The starting design is an antibody Fv set against an archaeal type II toxin-antitoxin toxin of the RelE/ParE family. All structures and binding outcomes here are computer predictions, not measurements.

Target: MVIVEFDSIFEKKITRIKDSSLKDKLKKQIKKIVDNPKIGKPMKHERKNTREIYIRPFRLSYAFIELEDVLVFLDFYHKDKQ

Starting design: VH: QVQLQQSGADLVRPGASVKLSCTASGFTVSRYAMHWVKQRPEQGLEWIGRILTRKGDIKYAPKFQDKATLTADTSSNTAYLQLSSLTSEDTAVYYCGRGLLFDSWGQGTTLTVSS VL: DIVMTQSQKLMSTSVGDRVSITCKASQIVGNVVAWYQQKPGQSPKPLIYLASRRHTGVPDRFTGSGSGTDFTLTINNVQSDDLADYFCLQQYSYPYTFGAGTKLELK

Predicted complex (target, then binder):
């Protein structure tokens, strides 16, 4: 059972989502990540130990810290604003 | 707002035990690992351990394994650090912290062990 | 235990300077490194987590960098409010271990 922590930037962004369809997709993807933390694409170099998953046209960024069994949701951003 | 309120300063004799508290507001202690840190001027910051109440999982730094006992009470939303067989080496400021991120720290509890 | 070495115990600076505080791990810790600021009589204040991510409310003149074993906290345009002790922390392996700290003071 993983522990979920949220970056404050991420929390602000998701509370401002007005599109209910997008909210539902986001919730489903978060649940998939909770069930399988390594499902997202691993990032390299400066962002090593972080992963991303695509929720078109957005990206969901997170880290999985295996030692603590902790998921940290880091950011939710439009792919053009990377 | 997220806050961690620790118990007040304590003066105790060698050989005794003490139980320090850390009461959370703005979140439930069962959602986060609750960490404890010891600070002395010459030895700096030392991680004591952490408790994950929901998993029933406790980790201690080896140095503190026979000194410290971590517990939590979800009904009072409070984490506890018990220190046993106190010596002058236990004189320190003790902090609690929330989660991997340590995004919230308690104000610290000064413990003085003196004969 | 992983030793986090802050080789600079004391750094003297002037307001407006750029300073870099270093932290070296005795073995690879990936990017699971954090930085804290502490002023006398206060709790540590979180600055950086995961080597380079700023906590909410931390000015952007504070930047973290590094991976593996070598980590740096850079303070651009130092302000008098930045005079404090700075500590690194690794959370890659138990027990978590802090660096001994670097005190930043005015020249």
């Amino acid at each position: 059972m993983v522990i979920v922590e949220f970056d404050s930037i991420f929390e602000k962004k998701i509370t401002r989502i007005k599109d209910s369809s997008l909210k539902d997709k986001l919730k489903k993807q978060i649940k998939k990540i909770v069930d399988n933390p390594k499902i997202g694409k691993p990032m390299k170099h400066e962002r090593k130990n972080t992963r991303e998953i695509y929720i078109r046209p957005f990206r969901l960024s997170y880290a999985f810290i295996e030692l603590e069994d902790v998921l940290v949701f880091l950011d939710f951003y439009h792919k053009d604003k990377q | 707002q997220v806050q961690l309120q620790q118990s007040g300063a304590d003066l105790v004799r060698p050989g005794a035990s003490v139980k320090l508290s850390c009461t959370a507001s703005g979140f439930t202690v069962s959602r986060y690992a609750m960490h404890w840190v010891k600070q002395r001027p010459e030895q700096g910051l030392e991680w004591i351990g952490r408790i994950l109440t929901r998993k029933g999982d406790i980790k201690y730094a080896p140095k503190f394994q026979d000194k410290a006992t971590l517990t939590a009470d979800t009904s009072s939303n409070t984490a506890y650090l018990q220190l046993s067989s106190l010596t002058s080496e236990d004189t320190a400021v003790y902090y609690c912290g929330r989660g991997l991120l340590f995004d919230s720290w308690g104000q610290g509890t000064t413990l003085t062990v003196s004969s | 235990d992983i030793v986090m070495t802050q080789s600079q115990k004391l750094m003297s600076t002037s307001v407006g300077d750029r300073v870099s505080i270093t932290c070296k791990a005795s073995q690879i810790v990936g990017n699971v490194v954090a930085w804290y600021q502490q002023k006398p009589g206060q709790s540590p204040k979180p600055l950086i987590y995961l080597a380079s991510r700023r906590h909410t409310g931390v000015p952007d003149r504070f930047t973290g960098s590094g991976s593996g074993t070598d980590f740096t906290l850079t303070i651009n345009n130092v302000q008098s409010d930045d005079l404090a002790d700075y500590f690194c922390l690794q959370q890659y392996s138990y027990p978590y271990t802090f660096g001994a700290g670097t005190k930043l003071e005015l020249k």

H: and L: mark the antibody's heavy and light chains, each numbered sequentially; unprefixed residues are the target's. In CDR-H3, H:L100 and H:L101 form backbone hydrogen bonds to E5 and lie against the strand residues I65 and V72. H:R50, L:Y94 and L:Y96 converge on the helical E68, while L:Y49 and L:R53 rest on L74.

The first mutant takes Y to R at position L:96, where the CDR-L3 tyrosine hydrogen-bonds to E68 and packs against it. The predicted annotation is affinity-reducing. The arginine forms a salt bridge with E68, but H:R50 loses its own, suggesting that the new charge merely displaces an existing partner.

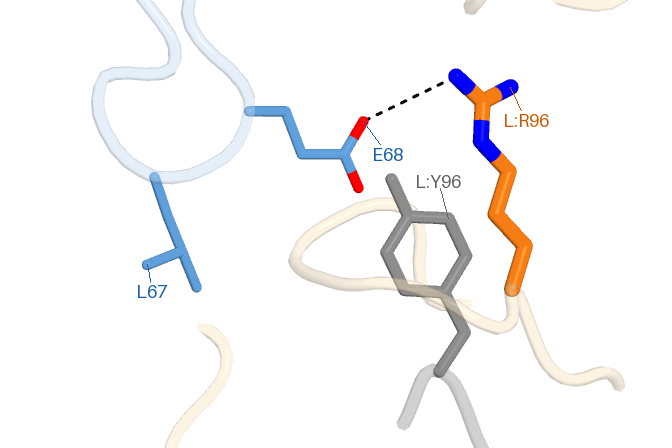
Y to R at L:96 near L67 and E68, with the old side chain gray, the new one orange and target residues blue. Only one of the repeated predictions is pictured each time, with dashes for its possible hydrogen bonds; the text counts only contacts that most of the models share.

Returning to the start, we try L to Y at position H:100, whose leucine touches I65 and bonds to E5 through its backbone. There is reason to expect stronger binding, and this becomes the current lead. Tyrosine keeps both contacts and also reaches E68 and V70, so its larger ring probably fills the site better.

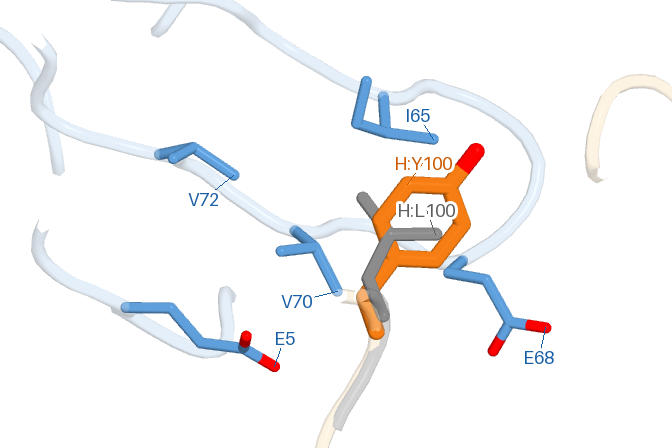
L to Y at H:100, with E5, I65, E68, V70 and V72.

Next come A to F at position H:33 and V to L at position L:32, CDR1 residues with no lasting target contact. Together they make predicted binding stronger, and both enter the current lead. H:F33 lies against I3, E68 and V70, while L:L32 grazes N49 and I65. Added nonpolar contact is a plausible cause, though the credit cannot be divided.

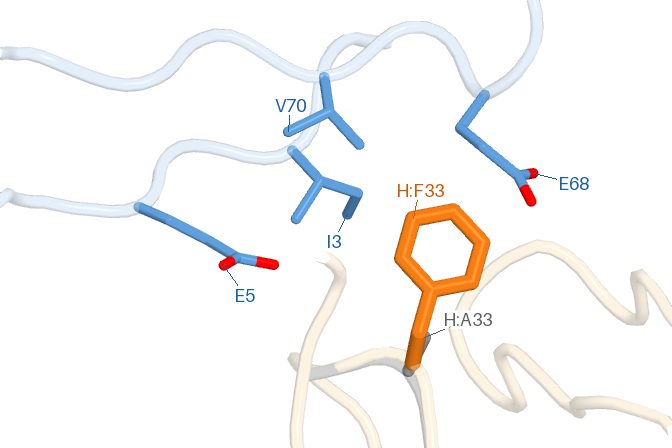
A to F at H:33, with I3, E5, E68 and V70.

Now consider Y to E at position H:100, where the ring rests on I65 and E68. Following this replacement, modelled binding is greatly reduced. The backbone bond to E5 survives, but the I65 contact goes, and the new carboxylate probably repels nearby E68.

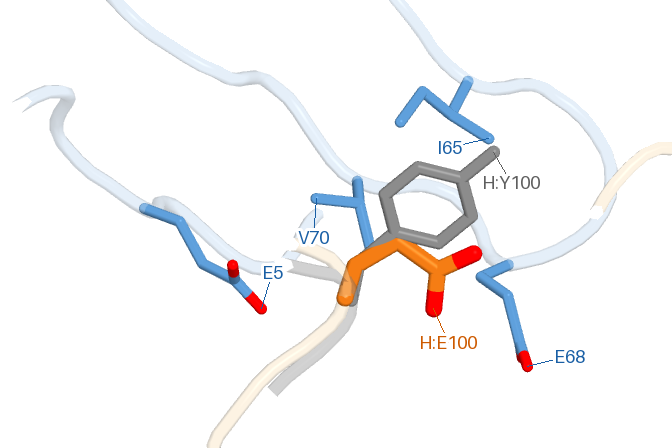
Y to E at H:100, with E5, I65, E68 and V70.

Another mutant pairs F to Y at position H:33, which covers I3, E68 and V70, with Y to A at position L:94, which contacts L67 and hydrogen-bonds to E68. It would seem that this leaves predicted affinity lower. H:Y33 retains only I3, and L:A94 just brushes E68. Either loss could be responsible.

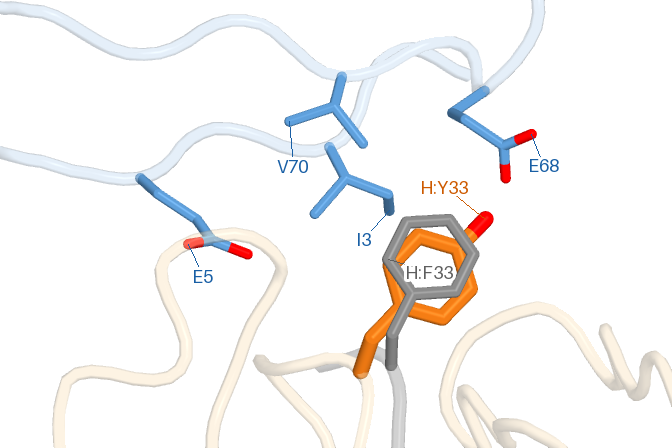
F to Y at H:33, with I3, E5, E68 and V70.

In CDR-H2 we try K to Q at position H:55, whose lysine lies on M1 and hydrogen-bonds to its backbone. The computed annotation is roughly affinity-neutral. Glutamine only skims I3, so the contact with the target's N-terminus appears dispensable.

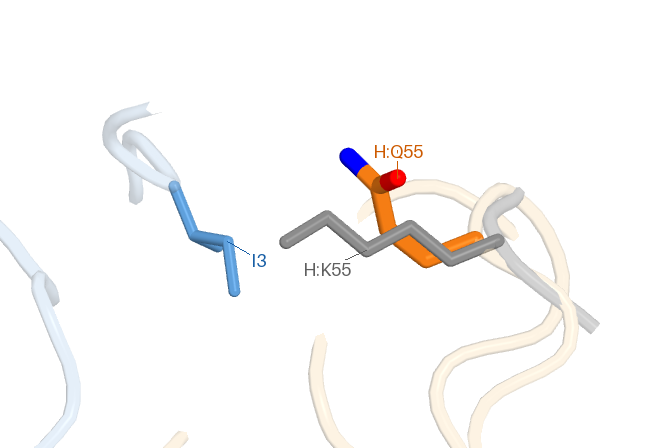
K to Q at H:55 beside I3, with the old binder overlaid on the new pose.

Y to K at position H:100, the ring on I65 and E68, comes with G to A at position L:30, which hardly reaches E46. There is reason to expect weaker binding. L:A30 grazes N49, and H:K100 keeps its packing and forms a salt bridge with E68, but H:R50 again loses its bridge. Competition for E68 may be the cause, although the alanine could contribute.

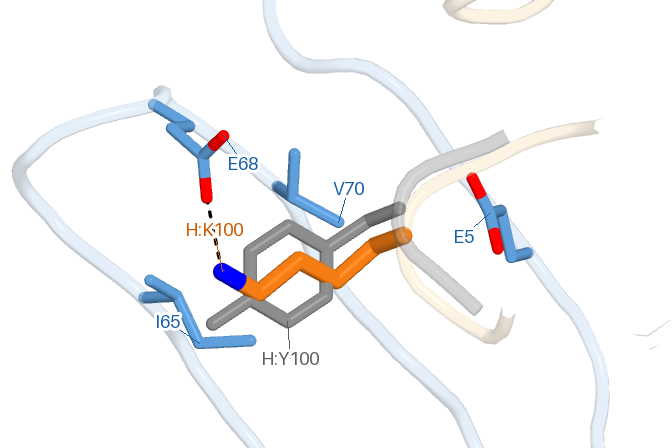
Y to K at H:100, with E5, I65, E68 and V70.

Y to Q at position L:92 replaces a CDR-L3 ring that only brushes L67. This makes predicted binding essentially no different. Glutamine brushes L67 too, as might be expected of a peripheral position.

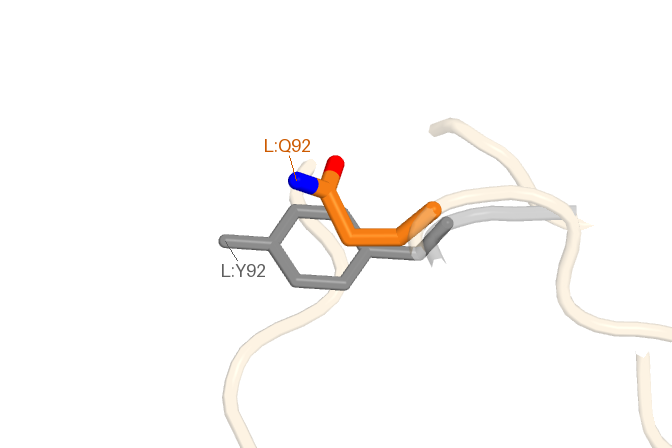
Y to Q at L:92, with no target residue near enough to draw.

The next mutant combines L to G at position H:101 and R to G at position L:53. The leucine contacts E5 and V72; the CDR-L2 arginine forms a salt bridge with D7, packs against L74 and bonds to its backbone. Following these replacements, modelled binding is sharply reduced. Neither glycine holds a contact, and the pose shifts. Lost packing and a more flexible backbone could both be to blame.

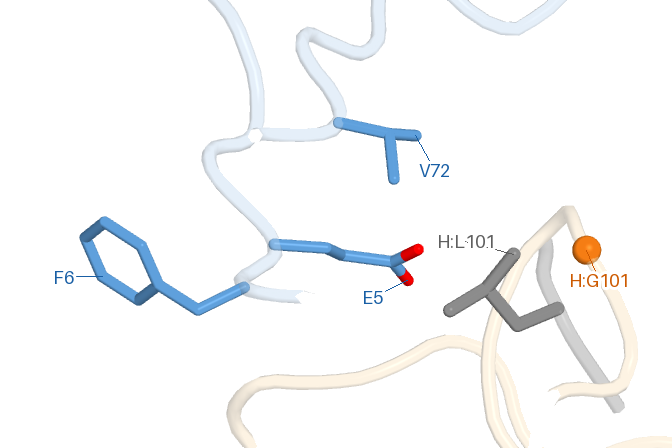
L to G at H:101, with E5, F6 and V72.

We then take K to I at position H:55, the partner of M1, and Y to E at position L:96, which hydrogen-bonds to E68. It would seem that predicted affinity is left far lower. H:I55 skims I3, L:E96 puts a negative charge beside E68, and H:L101 loses its bond to E5. Since H:55 tolerated glutamine, charge repulsion is the likelier cause, though it is not tested alone.

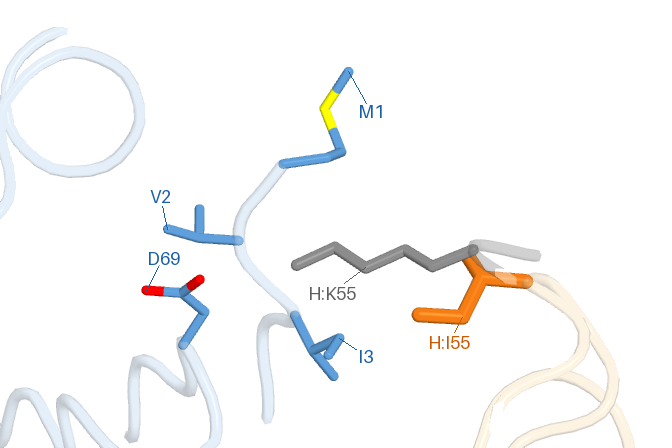
K to I at H:55, with M1, V2, I3 and D69.

F to M at position H:33, the ring on I3, E68 and V70, accompanies Y to F at position L:49, a framework residue that hydrogen-bonds to D7 and rests on L74. The predicted annotation is about affinity-neutral. H:M33 touches only E68, while L:F49 lies against D7 and L74 without the hydrogen bond. The contacts do not explain why these losses cost so little.

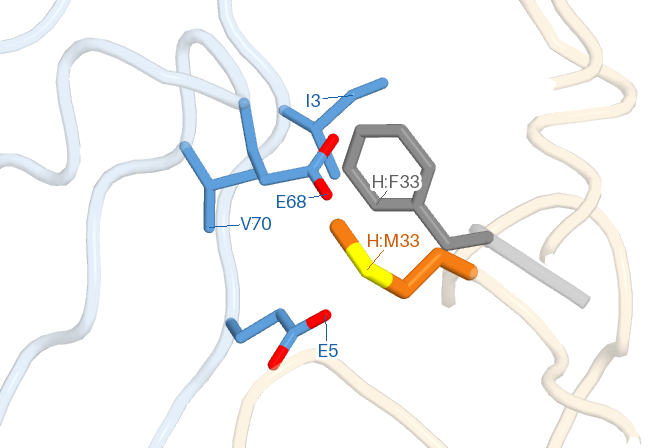
F to M at H:33, with I3, E5, E68 and V70.

Y to R at position H:100 again replaces the ring on I65 and E68. There is reason to expect weaker binding. Arginine keeps I65 and forms a salt bridge with E68 while H:R50 loses its own. Taken with the glutamate and lysine results, this suggests that the site prefers an uncharged ring to either charge.

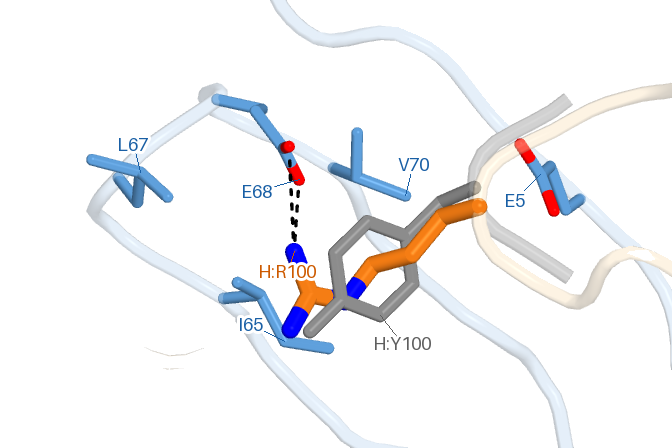
Y to R at H:100, with E5, I65, L67, E68 and V70.

Within CDR-H1 we try Y to N at position H:32, which lightly touches E5, and F to W at position H:33, which spans I3, E68 and V70. The pair makes predicted binding weaker. H:N32 has no stable contact, and H:W33 keeps E68 and V70 but misses I3. Methionine also missed I3 without evident cost, so tryptophan's bulk or the lost H:32 ring may matter more.

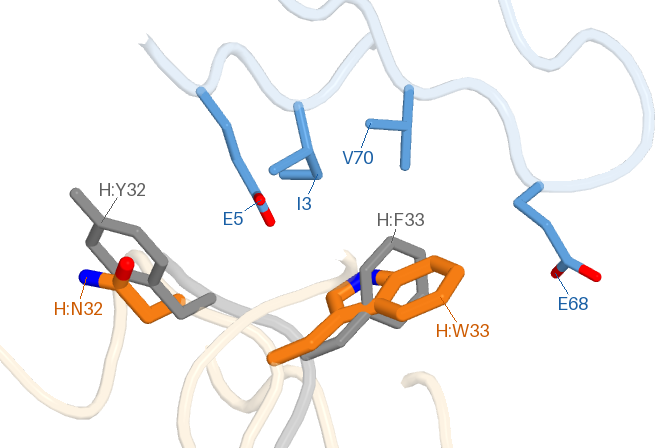
F to W at H:33 and Y to N at H:32, with I3, E5, E68 and V70.

L to V at position H:52, which sits on I3, is paired with L to F at position L:32, which grazes N49 and I65. Following these replacements, modelled binding is practically unaltered. H:V52 still meets I3, and L:F32 settles against N49 and I65, but L:L50 leaves L74. Gains and losses may cancel.

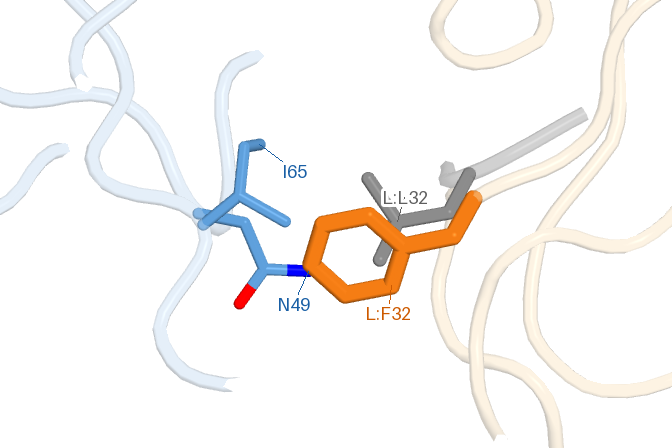
L to F at L:32, with N49 and I65.

Now we take N to D at position L:31, which lightly touches E46, R47, N49 and T50, and R to N at position L:53, which holds D7 and L74. It would seem that this leaves predicted affinity higher, and both join the current lead. The pose shifts: L:D31 forms a salt bridge with K48 and a hydrogen bond to N49, while L:N53 lies against R47 and bonds to the K48 backbone. H:Y32 gains F6, though H:L101 loses its bond to E5 and L:Y49 its bond to D7. A more negative light chain plausibly suits the basic R47 and K48, but neither replacement is tested alone.

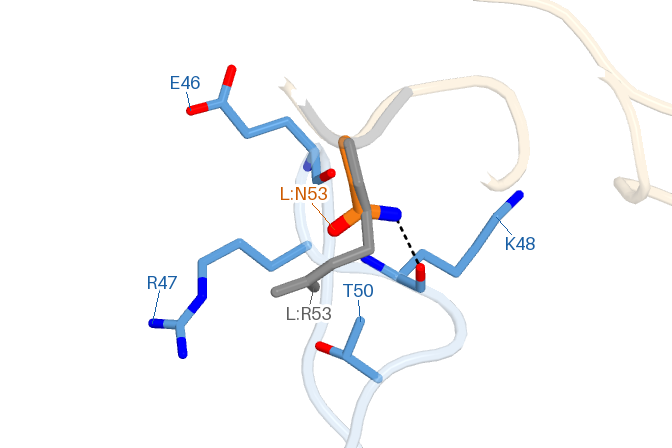
R to N at L:53 with E46, R47, K48 and T50, the old binder overlaid on the new pose.

This mutant is the best overall, carrying H:F33, H:Y100, L:D31, L:L32 and L:N53. It is predicted to bind far better than the start, with a confidently modelled interface.

Final design: VH: QVQLQQSGADLVRPGASVKLSCTASGFTVSRYFMHWVKQRPEQGLEWIGRILTRKGDIKYAPKFQDKATLTADTSSNTAYLQLSSLTSEDTAVYYCGRGYLFDSWGQGTTLTVSS VL: DIVMTQSQKLMSTSVGDRVSITCKASQIVGDLVAWYQQKPGQSPKPLIYLASNRHTGVPDRFTGSGSGTDFTLTINNVQSDDLADYFCLQQYSYPYTFGAGTKLELK

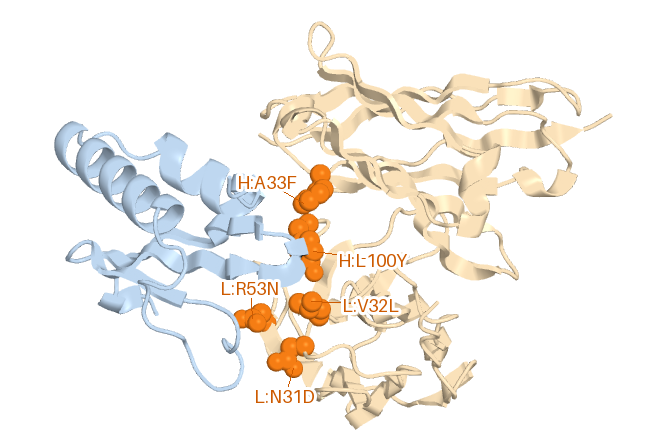
The final complex, with the target pale blue, the binder pale orange and side chains that differ from the start as orange spheres.

The predictions favor covering the target's strand residues I3, I65, V70 and V72 with uncharged bulk: tyrosine at H:100, phenylalanine (or perhaps methionine) at H:33 and leucine at H:101, with hydrogen bonds to E5 and F6 alongside. At E68 they favor the neutral hydrogen-bond donors L:Y94 and L:Y96, and at the E46 to N49 loop, an acidic L:31 together with a small polar L:53. H:55 and L:92 appear more forgiving. They disfavor acids beside E68, extra positive charges at H:100 or L:96, and stripping H:101 and L:53 to glycine together.